Biochemist: What surface does this nanobody cover on its target, a TonB-dependent receptor from Lutibacter sp.?

The target sequence is: MKTFQLALLLFSSTLVHSQSYNIGSLLAGMHKNGEIKGVVFDNETNNQPLLFANVAVKNSSFTTTTNSDGSFLLKIKPGIYTLVFSFIGYKTIEVQNVKVIASETTEHNQTLLALNLESNISSVN

The starting nanobody is: QLQLVESGGGLVQAGGSMRLSCAASRNIGDYNFGWHRQAPGKQRELVAKIQGDRTEYADSVKGRFTISRDNTKNTVYLQMNSLKVEDTAVYYCAALFKFTGENYWGQGTQVTVSS

This is the structural model for those sequences.
Amino acid sequence: MKTFQLALLLFSSTLVHSQSYNIGSLLAGMHKNGEIKGVVFDNETNNQPLLFANVAVKNSSFTTTTNSDGSFLLKIKPGIYTLVFSFIGYKTIEVQNVKVIASETTEHNQTLLALNLESNISSVN
Amino acid sequence: QLQLVESGGGLVQAGGSMRLSCAASRNIGDYNFGWHRQAPGKQRELVAKIQGDRTEYADSVKGRFTISRDNTKNTVYLQMNSLKVEDTAVYYCAALFKFTGENYWGQGTQVTVSS
């Protein structure tokens, strides 16, 4: 009887402390940035890296550009995002449902293709 | 809806110079710009682009062409020097809205370089 009551009290105390600790750690972890990284490739040059491609988060002003090796890195709070990959004169690609987890890196590589101008020269009325 | 209107094309002698203009219908601060060209019987090619303060050129025009912009006039320019017959093409201004990636195109202006 006494041993059982002491064990119940210790279990309840550790459970309360554990819940408090976990809630505080969870909230702090939810505010830490995660990362999205990858390489953008150019279909028009046999998948060579595409320098200065634009990578944006849809419905935000958050953007970055690719480096000389085609690489990009986005540091952004946890959430679910749509990424927009674009380059002047290329078909824009939207990648939906990109999940960012605190302190983790999500990788996404993307190939972009040039637009065909001949059929759509300014005159799509 | 961004509208782009090219001007400044026409006939020029080889070795001559010409400046193309691309007037935009609104503030251009959030857009990247480029000039493309399509010569007869060839595929379209990117000739020059400007993104913030960064410029980049096709190898065939490096040292001869200069892209620039004037945000106060909402205008992008292509200065073409030392023109060659092979520069003969329709030149298109293009813009990309950096937050959505939407592309906008002008109707093009003909550049003809005669020998």
């Amino acid at each position: 009887m006494k041993t059982f009551q002491l064990a119940l009290l210790l279990f309840s105390s550790t459970l309360v402390h554990s819940q408090s600790y976990n809630i505080g750690s969870l909230l702090a972890g939810m505010h830490k940035n995660g990362e999205i990284k990858g390489v953008v490739f150019d279909n028009e040059t046999n998948n060579q890296p595409l320098l200065f491609a634009n990578v944006a988060v849809k419905n935000s002003s958050f953007t970055t550009t690719t480096n000389s090796d085609g690489s990009f890195l986005l540091k952004i709070k946890p959430g679910i995002y749509t990424l927009v990959f674009s380059f002047i004169g290329y078909k824009t690609i939207e990648v939906q449902n990109v999940k960012v987890i605190a302190s983790e890196t999500t990788e996404h590589n993307q190939t972009l293709l040039a637009l065909n101008l001949e059929s759509n020269i300014s005159s799509v009325n | 809806q961004l509208q782009l209107v090219e001007s400044g094309g026409g006939l020029v002698q080889a070795g001559g110079s010409m400046r193309l203009s691309c007037a935009a219908s609104r503030n251009i601060g959030d857009y990247n710009f480029g000039w493309h060209r399509q010569a007869p019987g060839k595929q379209r090619e990117l000739v020059a682009k400007i993104q913030g303060d960064r410029t980049e050129y096709a190898d065939s025009v490096k040292g001869r062409f200069t892209i620039s912009r004037d945000n106060t006039k909402n205008t992008v320019y292509l200065q073409m020097n030392s023109l060659k017959v092979e520069d003969t093409a329709v030149y298109y201004c293009a813009a990309l809205f950096k937050f959505t990636g939407e592309n906008y195109w002008g109707q093009g202006t003909q550049v003809t370089v005669s020998s």

Structural biologist: It covers a patch of strands and adjoining loops, mainly through CDR2 and CDR3. Numbering runs sequentially along each chain, without an antibody scheme. CDR2 gathers around target F52, while CDR3 lies across target S86, F87 and I88 and reaches S61 and T63. These structures and their effects on binding may be plausible, but all are computed rather than measured.

Biochemist: What does the binder mutation E56G do in CDR2?

Structural biologist: It ranks higher than the start and becomes the current lead. E56 rests against target F52, whereas glycine makes no lasting contact. Losing a contact doesn't explain a gain, though glutamate's long, charged side chain may fit poorly beside that ring.

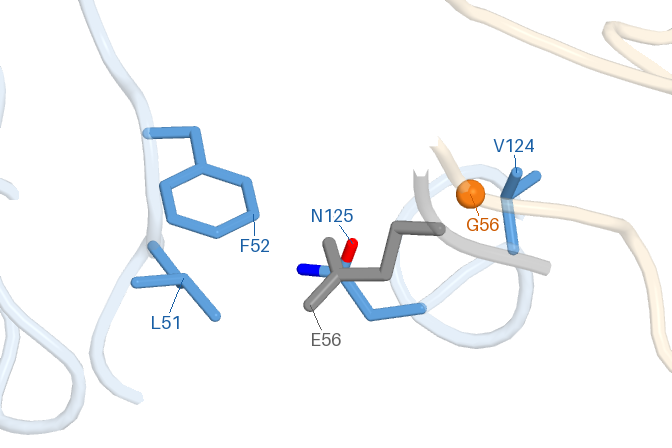
E56G is shown near target L51 and F52, with the old side chain gray, the new one orange and target residues blue. The close-ups each come from a single predicted structure, whose polar contacts are dashed; the text counts only contacts that most of the models share.

Biochemist: How about Q51Y+F99Q, in CDR2 and CDR3?

Structural biologist: This candidate is predicted to bind more weakly than the current lead. Tyrosine touches target F52 and T65 but loses glutamine's hydrogen bond to the F52 backbone. Binder F99 sits against target S61 and T63, which Q99 only brushes. Either loss could matter.

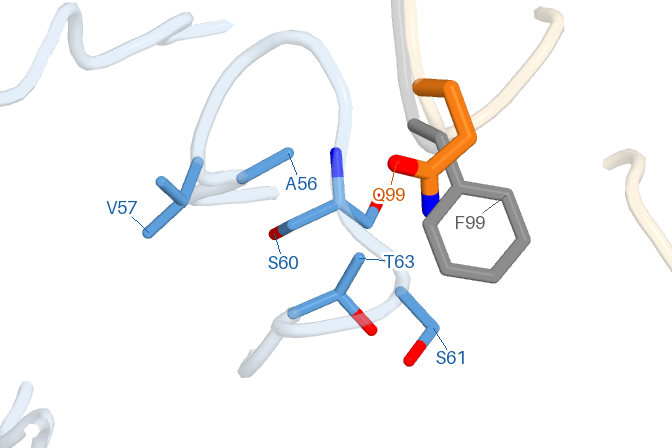
F99Q is shown with target A56, S60, S61 and T63.

Biochemist: And F99I alone?

Structural biologist: It ranks far lower, and the nanobody can no longer be placed reliably on the target. Isoleucine is also hydrophobic, so the surface at target S61 and T63 seems to call for phenylalanine's reach or flat shape.

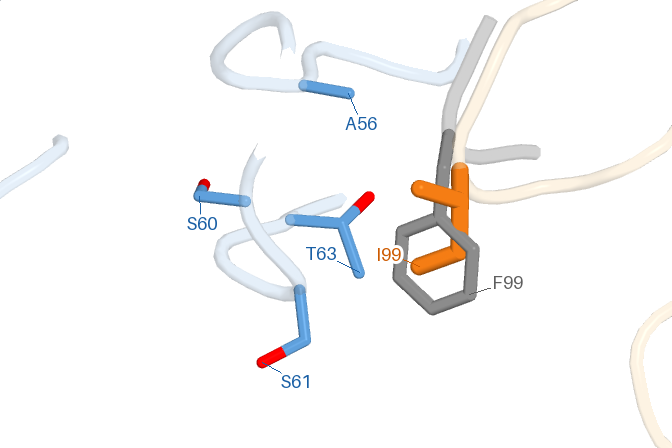
F99I is shown beside target S61 and T63.

Biochemist: What happens with R54I+G56E in CDR2?

Structural biologist: The pair is predicted to be damaging. Isoleucine stays against target F52 but cannot make arginine's hydrogen bond to target T65. The restored glutamate meets target L51 and F52, while binder Q51 loses its hold on F52. Glutamate has already ranked below glycine here, so both mutations may contribute.

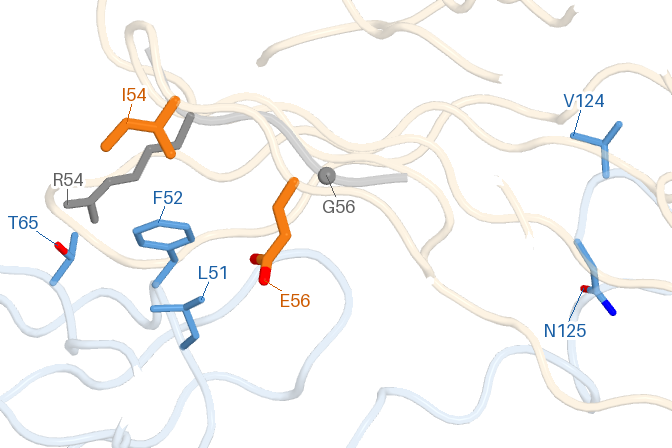
R54I+G56E is shown with target L51, F52 and T65.

Biochemist: What about D30S, in CDR1?

Structural biologist: It ranks lower. Neither side chain has a persistent target contact, so there is no direct explanation. Elsewhere, the hydrogen bond to the target's F52 backbone passes from binder Q51 to K49, and binder H36 replaces K49 against target I88, which may point to an indirect effect.

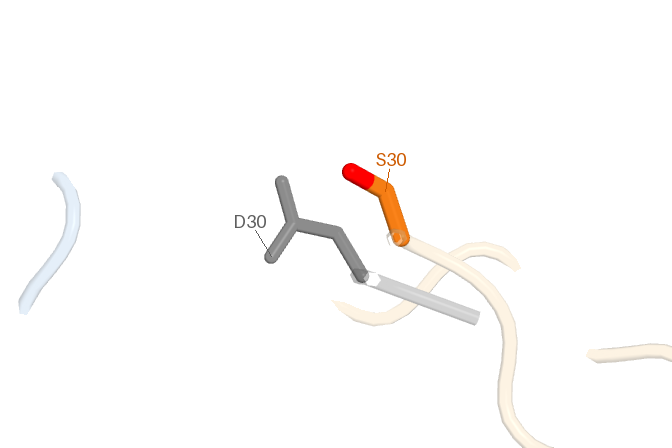
D30S is shown with no target residue close enough to draw.

Biochemist: How does L96Q fare in CDR3?

Structural biologist: It is predicted to bind much more weakly, with no dependable bound arrangement. Binder L96 nestles against target S86, F87 and I88. A polar amide would probably shed water there without finding good partners on that largely hydrophobic patch.

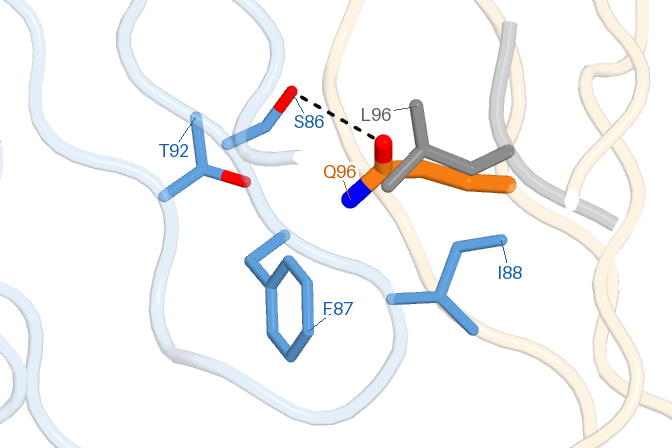
L96Q is shown with target S86, F87 and I88.

Biochemist: And reversing a CDR2 charge with R54E?

Structural biologist: That candidate ranks lower. Glutamate still touches target F52, but the hydrogen bond to target T65 disappears and the nanobody shifts position. R54I loses that bond too, suggesting that arginine's long reach and hydrogen-bond donors are useful in the current lead.

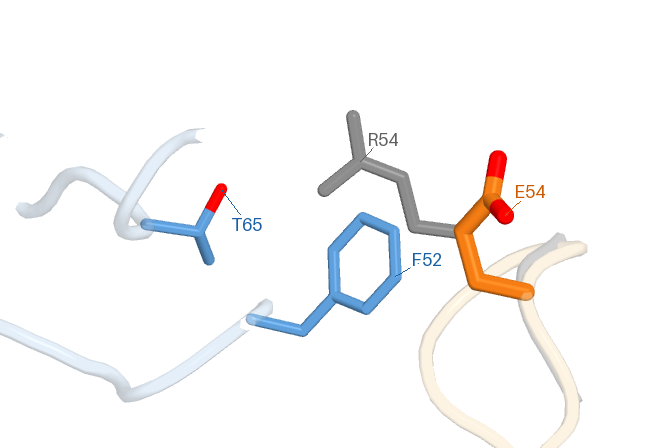
R54E is shown beside target F52 and T65.

Biochemist: What comes of F33I+T100L, in CDR1 and CDR3?

Structural biologist: It is predicted to bind more weakly. Before and after, binder position 33 only grazes target I88, and position 100 only grazes target V84 and T92. The contacts leave the decline unexplained.

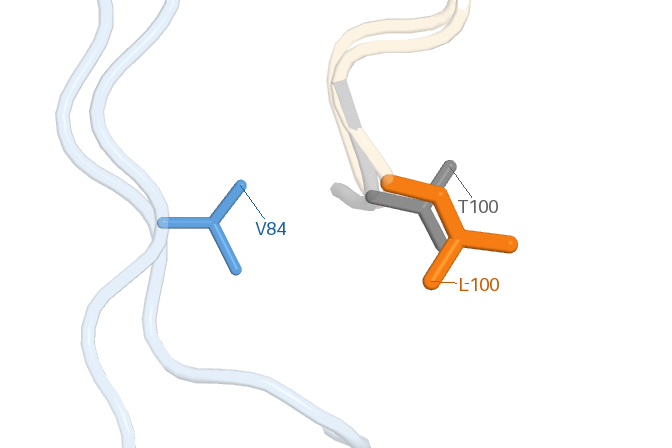
T100L is shown near target V84.

Biochemist: How does A58F, in CDR2, compare?

Structural biologist: It ranks lower than the current lead. Neither residue engages the target steadily, yet the nanobody sits differently. Perhaps accommodating the bulky ring disturbs the fit elsewhere.

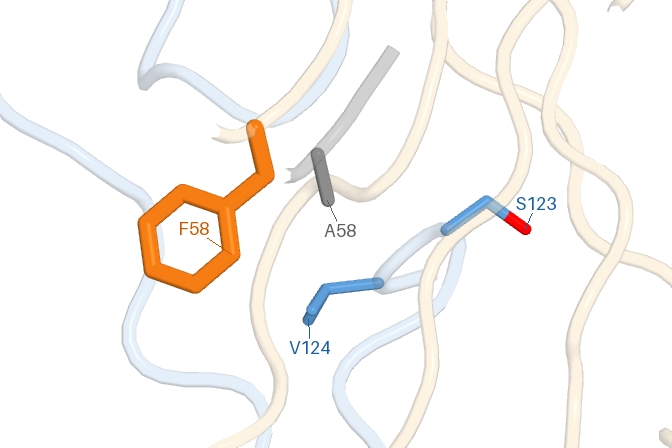
A58F is shown with target S123 and V124.

Biochemist: What about L96I+F99H in CDR3?

Structural biologist: This is predicted to be severely damaging, and no trustworthy complex emerges. Isoleucine branches closer to the backbone than the leucine lying on target F87 and I88, and histidine offers target S61 and T63 a smaller, more polar ring. Their effects can't be separated.

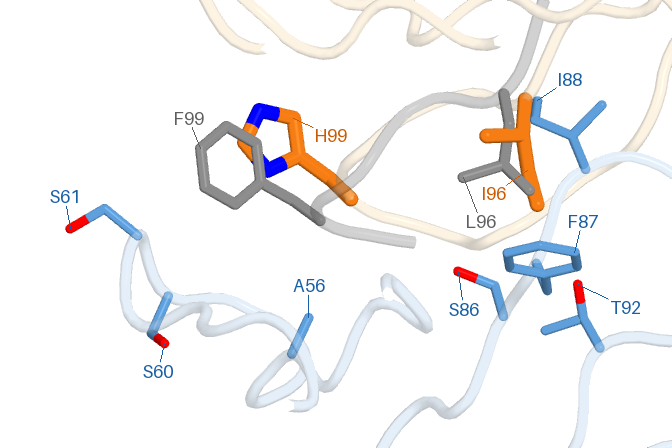
L96I+F99H is shown with target S61, S86, F87 and I88.

Biochemist: And F99G?

Structural biologist: It ranks far lower, again with the binding geometry uncertain. Glycine leaves no side chain to cover target S61 and T63. Together with F99I, this suggests that the phenyl ring is an anchor.

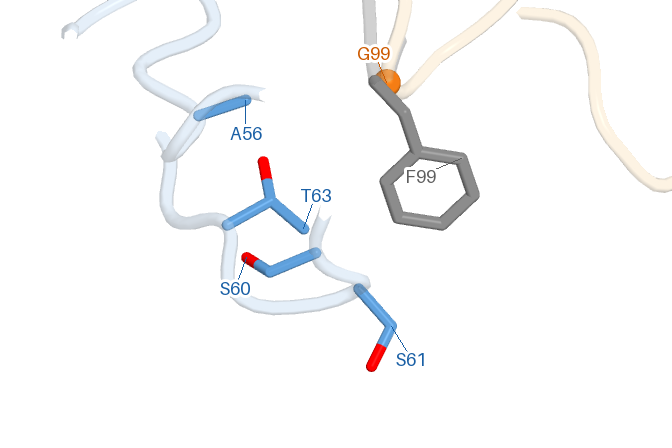
F99G is shown near target A56, S60, S61 and T63.

Biochemist: What does Q51V do in CDR2?

Structural biologist: It is predicted to bind more tightly and joins E56G in the current lead. Valine gives up the hydrogen bond to the target's F52 backbone, but lies against both F52 and T65, and binder N103 gains a hydrogen bond to the target's G89 backbone. A compact hydrophobic group seems to suit this spot. Tyrosine touches the same residues, so the Q51Y+F99Q result may reflect its bulk or the accompanying mutation.

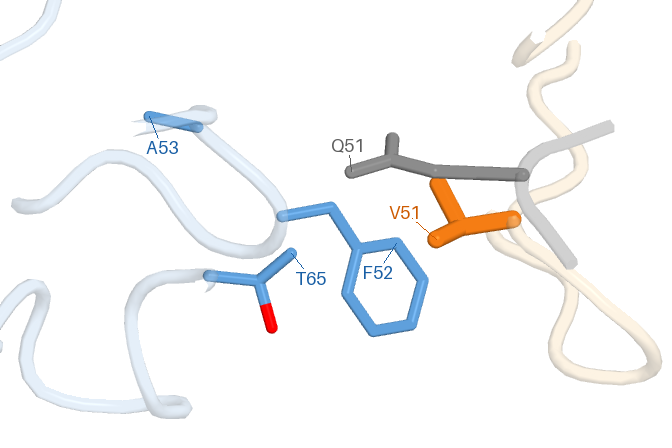
Q51V is shown with target F52, A53 and T65.

Biochemist: How does R54L+G101L fare, spanning CDR2 and CDR3?

Structural biologist: It ranks far lower, with no reliable placement. In the current lead, R54 leans on target F52, and G101 makes a backbone hydrogen bond to target T92. A side chain at 101 might crowd that close approach, but R54L could share the blame.

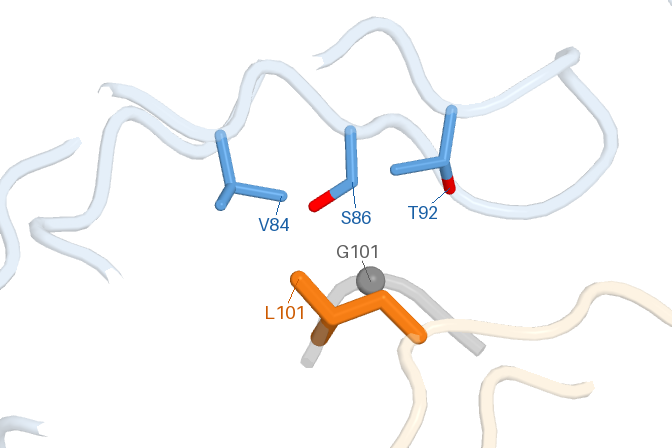
G101L is shown with target V84, S86 and T92.

Biochemist: And N103L, further along CDR3?

Structural biologist: This candidate is predicted to bind far more weakly, and its position on the target is unresolved. Binder N103 hydrogen-bonds to the backbone of target G89. Leucine is similar in size but lacks the amide, so that polar interaction probably matters.

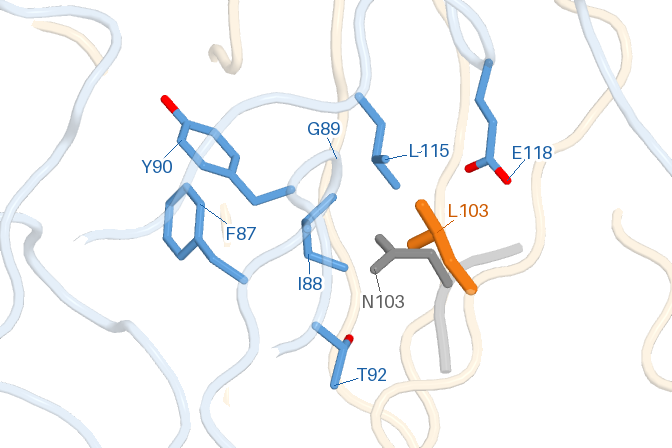
N103L is shown with target G89, Y90 and L115.

Biochemist: What happens with T55A+G56D in CDR2?

Structural biologist: It ranks far higher, and both mutations enter the current lead. Binder position 55 only skims target F52 either way, while aspartate settles against target L51 and F52, where glycine makes little contact. Being shorter, aspartate may fit where glutamate does less well. However, glutamate can reach the same residues, and neither mutation appears alone, so the credit stays with the pair.

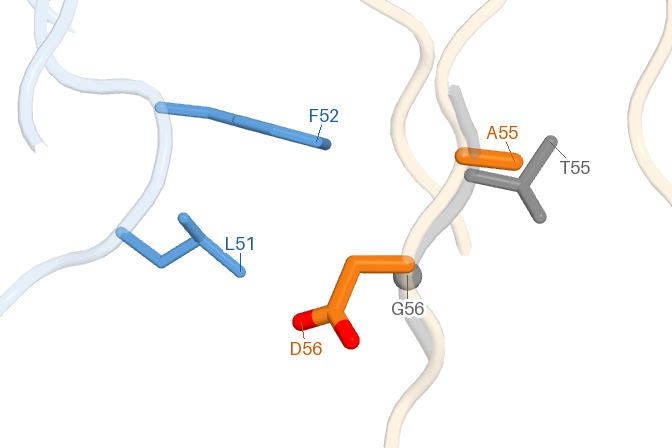
T55A+G56D is shown beside target L51 and F52.

Biochemist: What about V51F+N103F?

Structural biologist: The combination is predicted to be strongly damaging and yields no convincing bound structure. Binder V51 touches target F52, while N103 hydrogen-bonds to the backbone of target G89 and Y90 and rests on L115. Phenylalanine adds bulk at both sites, and its side chain cannot make those bonds. This fits the N103L result, though V51F may also contribute.

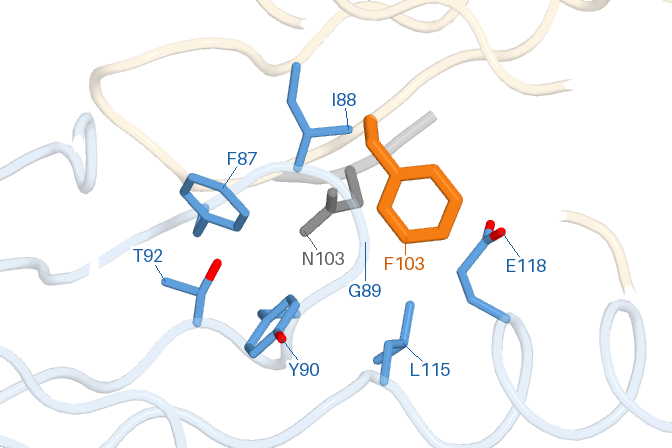
N103F is shown near target G89, Y90 and L115.

Biochemist: How does N32M do in CDR1?

Structural biologist: It is predicted to be tolerated, ranking about level, so the current lead keeps N32. Asparagine lightly brushes target N54 and I88, and methionine does likewise with target F52 and I88. Neither seems to contribute much.

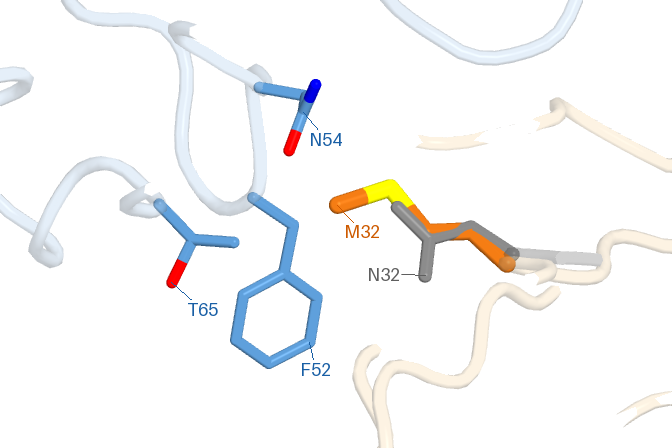
N32M is shown with target F52, N54 and T65.

Biochemist: And A94L+K98I in CDR3?

Structural biologist: The pair is predicted to be advantageous and is carried forward. Leucine keeps alanine's contact with target I88 while offering more hydrophobic surface. Isoleucine preserves the backbone hydrogen bond to target N54 and also presses against that residue. In the binder's framework, R44 gains a hydrogen bond to the backbone of target L115, although H36 leaves target I88 and W105 leaves target G89. Closer packing at either mutated site could explain the gain.

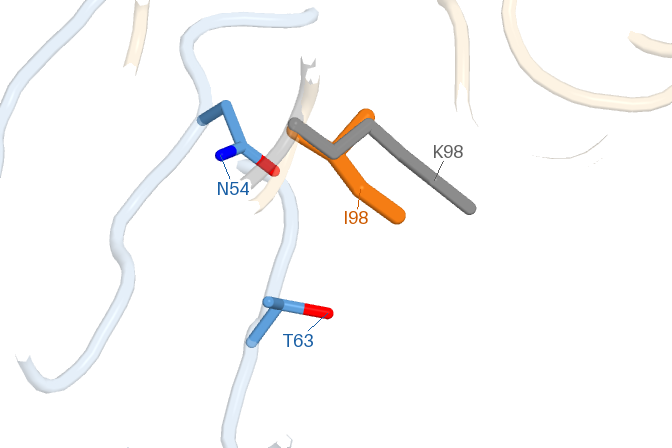
K98I is shown beside target N54 and T63.

Biochemist: Which candidate ranks highest overall?

Structural biologist: The one carrying Q51V+T55A+E56D+A94L+K98I relative to the start. It is predicted to bind far more tightly than the starting nanobody, and its interface is modelled with confidence.

Its sequence is: QLQLVESGGGLVQAGGSMRLSCAASRNIGDYNFGWHRQAPGKQRELVAKIVGDRADYADSVKGRFTISRDNTKNTVYLQMNSLKVEDTAVYYCLALFIFTGENYWGQGTQVTVSS

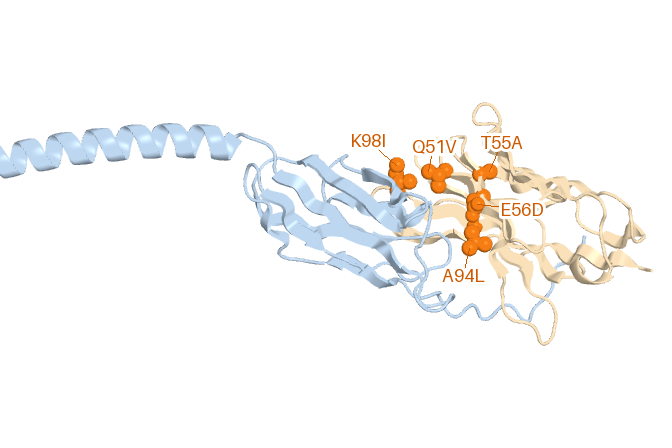
The whole final complex is shown with the target pale blue, the binder pale orange and side chains that differ from the start as orange spheres.

Biochemist: So what does this target want from a binder?

Structural biologist: In CDR3, the predictions favor leucine at 96 on target S86, F87 and I88, phenylalanine at 99 against target S61 and T63, and asparagine at 103 to bond with the backbone of target G89 and Y90. They also favor hydrophobic L94 and I98 as a pair and, less certainly, glycine at 101 beside target T92.

Around target F52, they favor a CDR2 with compact valine at 51, arginine at 54, and alanine at 55 paired with aspartate at 56. Binder framework residues R44, L46 and W105 complete the modelled interface over target F87, I88, L115 and L117.

On the binder, the predictions argue against glutamate at 54 or 56, a bulky ring at 58 and serine at 30. Above all, they disfavor making 96 polar, removing the ring at 99, or replacing the amide at 103 with a hydrophobic side chain.